# Recognizing a charged helix and loop surface on a Spiroplasma DUF1904 protein

A surface rich in lysines, carboxylates and amides is already well served by water, and a binder must compensate for the water it displaces. This site on a DUF1904 family protein from Spiroplasma poses that problem, with a few nonpolar side chains scattered among polar helices and loops. The binder is an antibody Fv.

Target sequence: MPIFSFRGVPEEKVREYYNKVDEIGKLINANVKKIVFWFEPYKLIGDSRQENAILVKVDWIGRPLKQELLAKHIQENFSNYSDNIYVQFNEVNNFLYLNGVCVG

Starting design: VH: QVQLQQSGPRLVRPSQTLSLTCAISGDSVTNSTRGWNWIRQSPSRGLEWLGYTFYISRWHNDYAVSVKSRITVNPDTSRNQFTLQLNSVTPEDTALYYCARIYTASRDDYWGQGTLVTVSS VL: QSALTQPASVSGSPGQSITISCTGTSSEPEYEMDASWYQQHPDKAPKVLLYYTDIRASGVSSRFSGSKSGNTASLTISGLQAEDQADYHCSSWTRDNSLVFGGGTKLTVL

This is the structural model for those sequences.
């Protein structure tokens, strides 16, 4: 289950990007029904000069050969909002449970 | 309404290039939610995925490791079709070849009618 | 690349339920098993029944259902009918980005 978490971008733009979820599924050969987006209204704290920095985290078992393609797809979608778009891939295992049942 | 129609030669000599064409009706080869695949089937190997092409901002390809050095899958947007080119064939490439639209949000795969290709001298 | 293992054959009587398994070669928890299932009658192209474990394709009877446990996907056919006699194939994407098929299971309806 690919889980996307978006920080530093307006919720409405996250919703608009989800309209491409079928395209994203094809890009990475993933089950579209299992692609999840979280909007995270977090505020960046620090001395960064990049006030509009975007961080997208992708928690997924992963396909390493698709990571660069997905990172570029995300960057292209949000390039009008920031000059600093971070995409981080966190490789996870299949121990995802829904209501006490492992669903992978 | 989606149909995949295959064409190409049924006999190819060893060391030559196998070329097959898949014409698409009822869909577009440029639809970014579709993958355009070639699969073959033989008694000894069963179903074997060879590779695909798809369009998302640009054309992409992925190929099975077993054929990666010999295969090309190309789209033809003007004719709404895609092709298989498999170089340096041997008798082990004798198989029933299918084109297929696989991996769509529409929950429907479509397969061509199949082309039995024999590789022999 | 990982192979998918299916039983070579299964059989059942009309009205019974049967289950066909599809197991990846790795039991590692990081292996993704999200199988599609195809029915193939003699001299016909494969027809998709299920994809992504349990999602039925358009026009497929609810007698066909799917499930998953670890790296094993299962196709269940309830209320067996004579026309269900066919070959059944599973497929899944590997982590190294290949689409792989199982060896196929011949279902005989007796």

All structures and effects on binding are model predictions, untested by experiment. Binder residues are marked HC (heavy chain) or LC (light chain), and unmarked residues belong to the target. Numbering is sequential along each chain and follows no antibody scheme.

## 1. HC G35T/I56Y

HC Gly35 in CDR-H1 grazes Lys26, while HC Ile56 in CDR-H2 rests against Glu23, Lys26 and Leu27. G35T/I56Y leaves the predicted hold on the target far looser than that of the starting design. No reliable bound arrangement emerges. Both replacements add bulk beside one helix, so crowding is plausible.

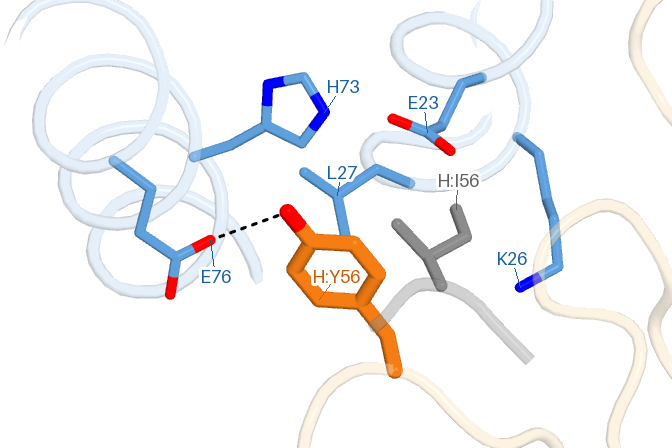
HC I56Y, with the old side chain gray, the new one orange, and target residues including Glu23, Lys26 and Leu27 blue. Here and below, any dashes link polar atoms that lie close in one sampled model; a bond that most other predictions lack is treated as absent in the text.

## 2. HC R34H/Y103F

HC Arg34 brushes Lys26. In CDR-H3, HC Tyr103 lies against Lys26 and Ala30 and hydrogen-bonds to the Ala30 backbone. Once R34H/Y103F is introduced, the Fv is predicted to bind more weakly than the starting design. Both new residues only skim Lys26, and HC Thr33 leaves Asp22. Losing the tyrosine's hydrogen bond and packing probably contributes.

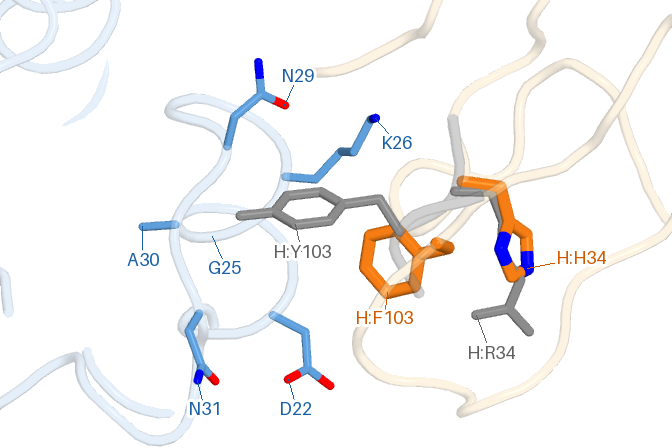
HC Y103F and R34H near target Asp22, Lys26 and Ala30.

## 3. LC N97D

LC Asn97 in CDR-L3 hydrogen-bonds to Asn29 and leans on Lys66. Compared with the starting design, the N97D variant is predicted to bind better. Aspartate keeps both contacts and adds a salt bridge to Lys66, while HC His60 gains contact with Leu69. Complementary charge in a side chain of nearly the same shape is the likely benefit. The replacement is carried forward.

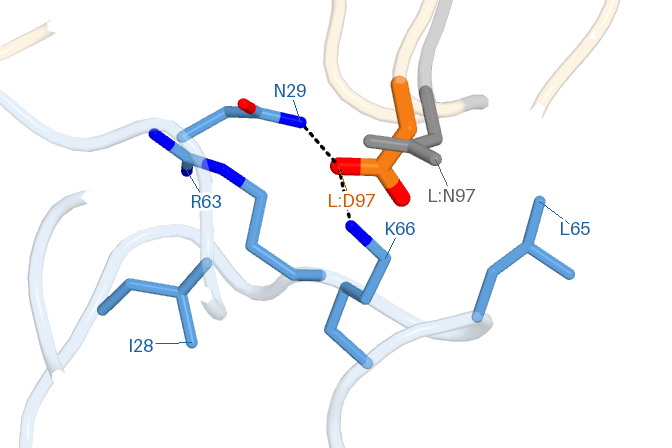
LC N97D near target Asn29, Arg63 and Lys66.

## 4. HC S32A and LC Y31K/D97G

HC Ser32 hydrogen-bonds to Glu23, the backbone of LC Tyr31 bonds to Asn94, and LC Asp97 engages Asn29 and Lys66. These replacements leave the modelled grip far looser than that of the best design so far. The Fv cannot be placed with confidence. Removing two polar side chains may be responsible, although the added lysine could also matter.

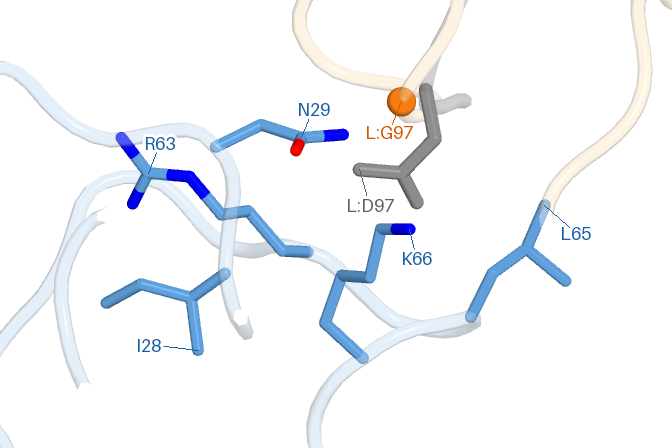
LC D97G beside target Asn29 and Lys66.

## 5. HC Y52N/T104N

HC Tyr52 in CDR-H2 hydrogen-bonds to Asn29 and Lys66. HC Thr104 in CDR-H3 bonds to the backbone of Gly25 and Lys26 and touches Gly25 and Asn29. With Y52N/T104N, the Fv becomes a tighter predicted binder than the best design so far, and both replacements are kept.

HC Asn52 only grazes Lys26, and HC Asn104 retains the Gly25 bond. Direct contacts thus diminish, but framework HC Asp62 gains a hydrogen bond to Asn29. The smaller residue at HC 52 may give that carboxylate access.

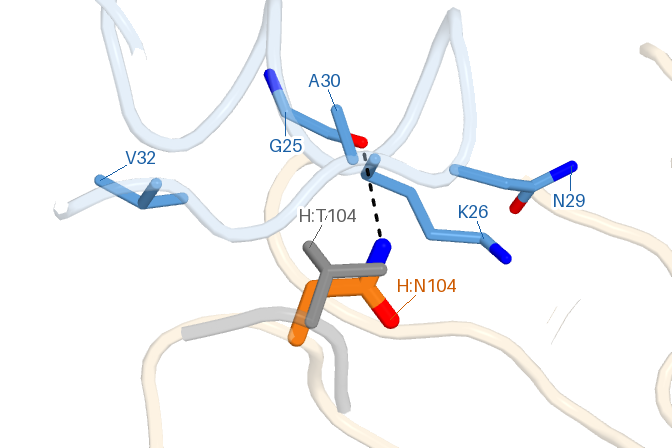
HC T104N beside target Gly25, Lys26 and Asn29.

## 6. HC N52Y/N104I and LC E32D

HC Asn52 skims Lys26, and HC Asn104 bonds to the Gly25 backbone. LC Glu32 in CDR-L1 pairs with Arg63, touches Ile61 and bonds to the Met1 backbone. Against the best design so far, this variant's computed binding is far worse.

HC Tyr52 regains its hydrogen bonds, HC Ile104 meets Lys26 and Asn29, and the shorter LC Asp32 switches to Lys34. The bonds from HC Asp62 to Asn29 and from LC Tyr31 to Asn94 disappear, suggesting that the disturbed polar network outweighs the new contacts.

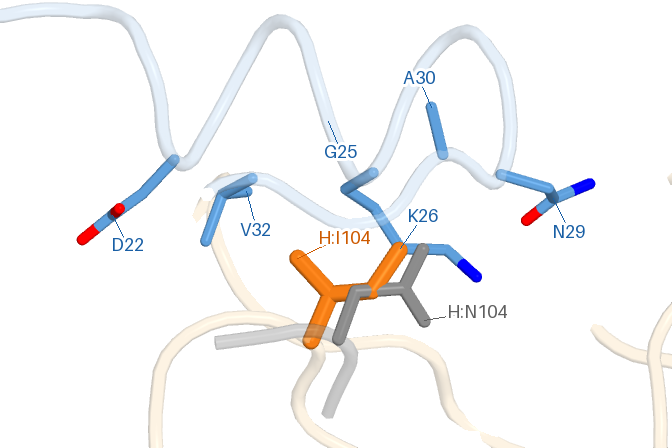
HC N104I near target Gly25, Lys26 and Asn29.

## 7. HC I56V and LC D34G

HC Ile56 covers Glu23, Lys26 and Leu27, while LC Asp34 in CDR-L1 touches Asn31 and pairs with Lys34. The replacements leave the predicted hold looser than in the best design so far. Valine no longer reaches Lys26, and glycine makes no lasting contact. New packing by HC His60 and LC Met33 apparently cannot offset the losses, which include the salt bridge.

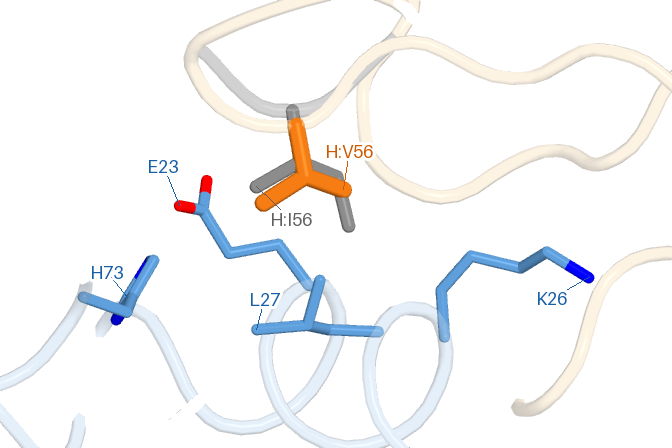
HC I56V beside target Glu23, Lys26 and Leu27.

## 8. HC G35W

HC Gly35 has only marginal contact with Lys26. Once G35W is introduced, the Fv is expected to bind far more weakly than the best design so far. Tryptophan presses against Lys26, which now bonds to the backbones of HC Ser32 and HC Arg34. However, HC Ser32 loses its bond to Glu23, HC Thr33 leaves Asp22, and LC Glu32 leaves Ile61. The large ring probably forces CDR-H1 to sit differently on the helix.

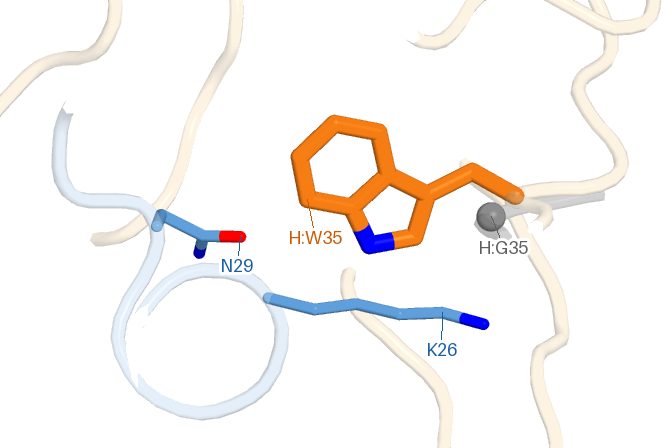
HC G35W with target Lys26 and Asn29.

## 9. HC F54T/R58K

In CDR-H2, HC Phe54 lies across Lys26 and Leu27, and HC Arg58 just reaches Leu69. Set against the best design so far, F54T/R58K has far worse predicted binding. Threonine touches only Lys26, and the new lysine finds no steady partner. Uncovering the nonpolar Leu27 is a likely cost, though the two effects are not separated.

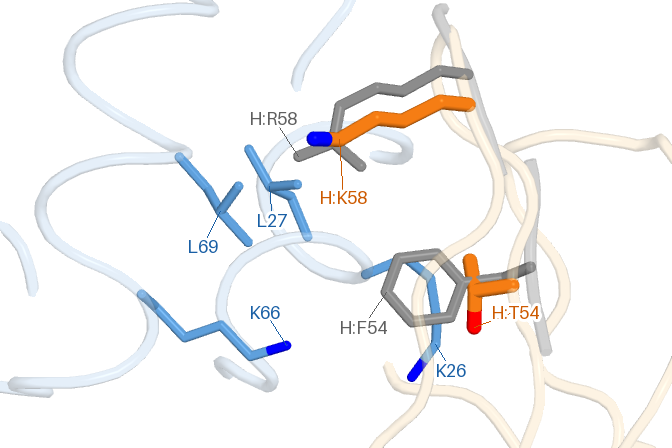
HC F54T and R58K near target Lys26, Leu27 and Leu69.

## 10. HC T33V/N104T/A105S

HC Thr33 touches Asp22, HC Asn104 bonds to the Gly25 backbone, and HC Ala105 sits against Asp22 and Val32. T33V/N104T/A105S leaves the modelled hold tighter than in the best design so far, and all three are carried forward.

HC Val33 spreads across Asp22, Glu23 and Lys26, and HC Ser105 hydrogen-bonds to Asp22, while HC Thr104 has no stable contact. LC Glu32 trades Ile61 for a salt bridge to Lys34, and LC Tyr52 reaches Ala30. Broader packing and the new polar pairs plausibly outweigh the losses, among them the bond from HC Ser32 to Glu23.

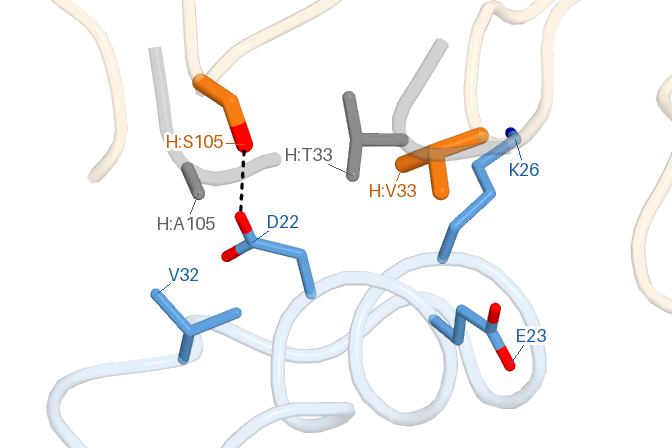
HC T33V and A105S beside target Asp22, Glu23, Lys26 and Val32.

## 11. HC F54Y and LC D97N

HC Phe54 covers Lys26 and Leu27, while LC Asp97 bonds to Asn29 and rests on Lys66. With both replaced, the Fv becomes a far weaker predicted binder than the best design so far. Tyrosine gains a hydrogen bond to Lys66 but leaves Leu27. Asparagine preserves the local contacts, yet LC Glu32 loses its pairing with Lys34. Poorer leucine coverage and less negative charge may both contribute.

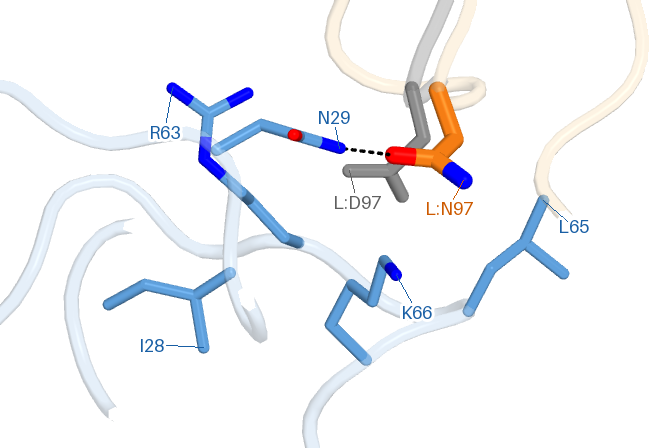
LC D97N near target Asn29, Arg63 and Lys66.

## 12. HC G35Q/R58W/H60L

HC Gly35 grazes Lys26, HC Arg58 now pairs with Glu76, and HC His60 rests on Leu27. Relative to the best design so far, this variant's computed binding is far worse. Glutamine bonds to Asn29 and the Lys26 backbone, tryptophan exchanges the salt bridge for packing against Lys72 and Glu76, and leucine shifts to Leu69. HC Val33 loses its packing on the helix, which suggests, as with G35W, a displaced CDR-H1.

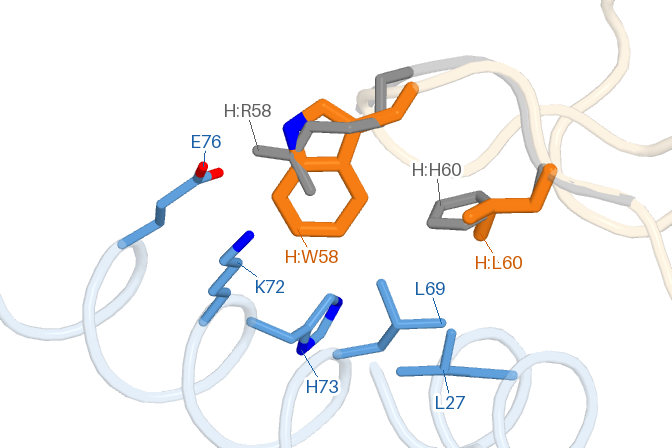
HC R58W and H60L near target Leu27, Leu69, Lys72 and Glu76.

## 13. HC H60R

HC His60 in CDR-H2 lies against Leu27. H60R leaves the predicted grip far looser than that of the best design so far. Arginine only brushes Leu27 and Leu69. HC Asp62 loses both Asn29 and Lys66, and HC Ser105 loses its bond to Asp22, although the light chain gains contacts. A long cation may fit this nonpolar patch poorly and unsettle the neighbouring charge pair.

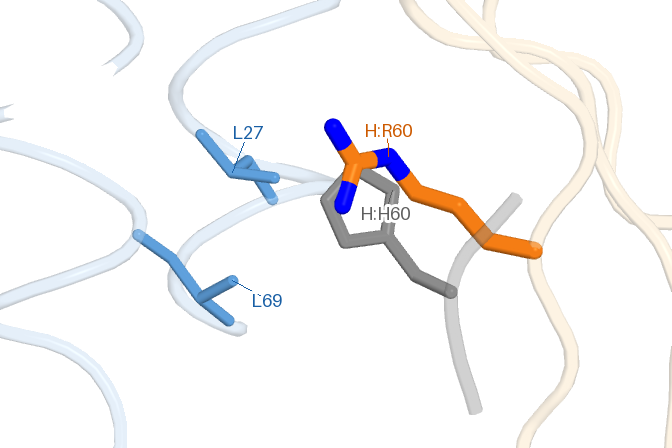
HC H60R with target Leu27 and Leu69.

## 14. HC N52Y/R58S and LC I55E

HC Asn52 skims Lys26, HC Arg58 pairs with Glu76, and LC Ile55 in CDR-L2 touches Lys33. Once these replacements are made, the Fv is expected to bind far more weakly than the best design so far. LC Glu55 adds a salt bridge to Lys33, but the Glu76 bridge disappears. HC Tyr52 again bonds to Asn29 while HC Asp62 loses it, consistent with competition for that amide.

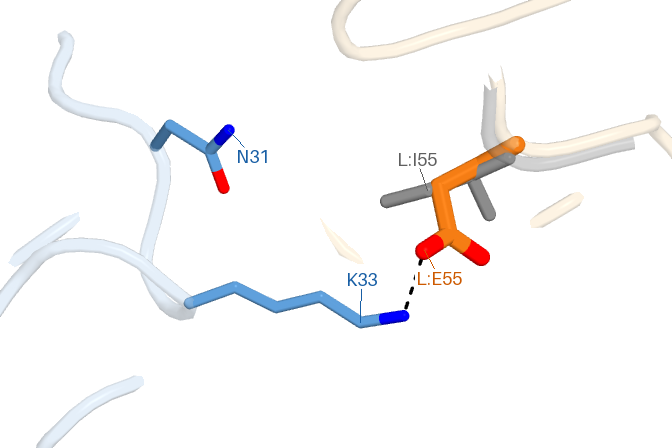
LC I55E beside target Asn31 and Lys33.

## 15. LC Y52W/R95T/D97Y

LC Tyr52 lies against Ala30 and Asn31. In CDR-L3, LC Arg95 bonds to the backbone of Ile61 and Gly62 and pairs with Glu91, while LC Asp97 engages Asn29 and Lys66. Compared with the best design so far, this variant has far worse predicted binding. No dependable complex emerges, so contacts cannot explain the result. Lost charges and added bulk are both possible causes.

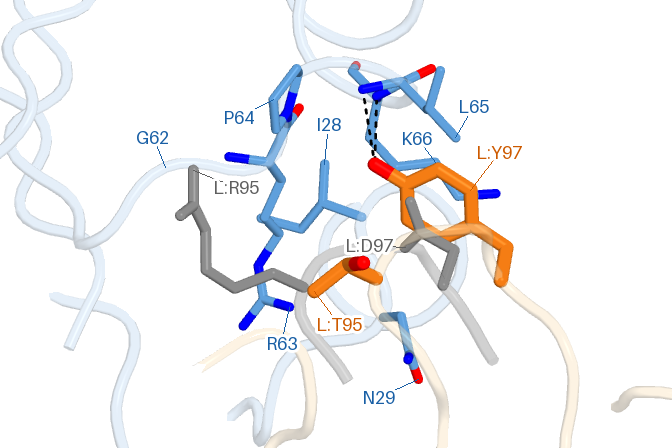
LC D97Y and R95T near target Asn29, Gly62, Pro64 and Lys66.

## 16. LC W93H/R95F

LC Trp93 rests on Asn29, and LC Arg95 holds Ile61, Gly62 and Glu91. W93H/R95F leaves the modelled hold looser than in the best design so far. Histidine still meets Asn29, but phenylalanine merely grazes Pro64, and both HC Asp62 and LC Asp97 lose their bonds to Asn29. A phenyl ring cannot supply arginine's hydrogen bonds or charge, which probably accounts for part of the loss.

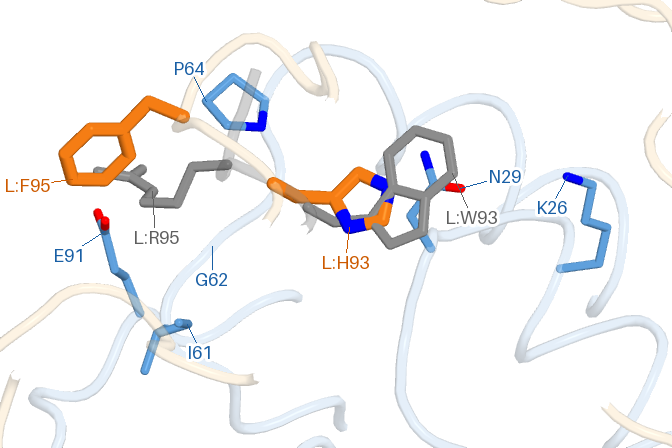
LC R95F and W93H near target Asn29, Ile61, Gly62, Pro64 and Glu91.

## What the target asks of a binder

The best design overall is variant 10, predicted to bind far better than the start. It carries HC T33V/Y52N/A105S and LC N97D, with HC 104 back at its original threonine.

Final design: VH: QVQLQQSGPRLVRPSQTLSLTCAISGDSVTNSVRGWNWIRQSPSRGLEWLGNTFYISRWHNDYAVSVKSRITVNPDTSRNQFTLQLNSVTPEDTALYYCARIYTSSRDDYWGQGTLVTVSS VL: QSALTQPASVSGSPGQSITISCTGTSSEPEYEMDASWYQQHPDKAPKVLLYYTDIRASGVSSRFSGSKSGNTASLTISGLQAEDQADYHCSSWTRDDSLVFGGGTKLTVL

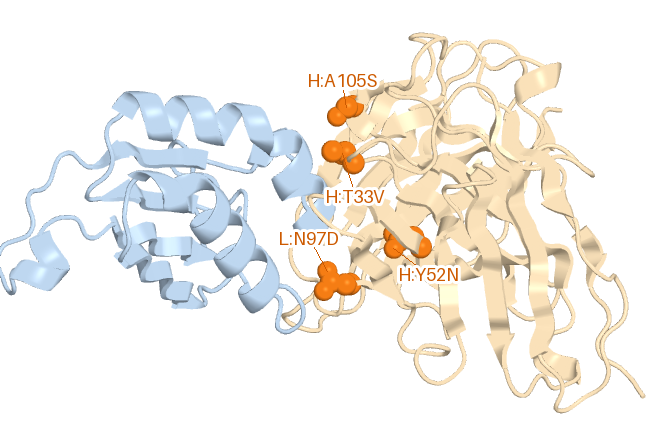
The final complex, with the target pale blue, the binder pale orange, and side chains that differ from the start as orange spheres.

The predictions favor close packing over Leu27 and the neighbouring helix side chains, supplied by HC Val33, HC Phe54, HC Ile56 and HC His60. They also favor leaving room, with glycine at HC 35 and asparagine rather than tyrosine at HC 52.

Around this patch, they favor matched polar partners. HC Asp62 and LC Asp97 face Asn29 and Lys66, LC Glu32 and LC Asp34 pair with Lys34, and HC Ser105 bonds to Asp22. HC Arg58 meets Glu76, while LC Arg95 meets Glu91 and the loop backbone. Only the preferences at HC 35, HC 60 and LC 97 rest on single replacements, so the others are less certain.

The predictions discourage bulk at HC 35, arginine at HC 60, uncovering Leu27 and disturbing the network around Asn29. A new hydrogen bond or salt bridge is most promising when that packing and network survive.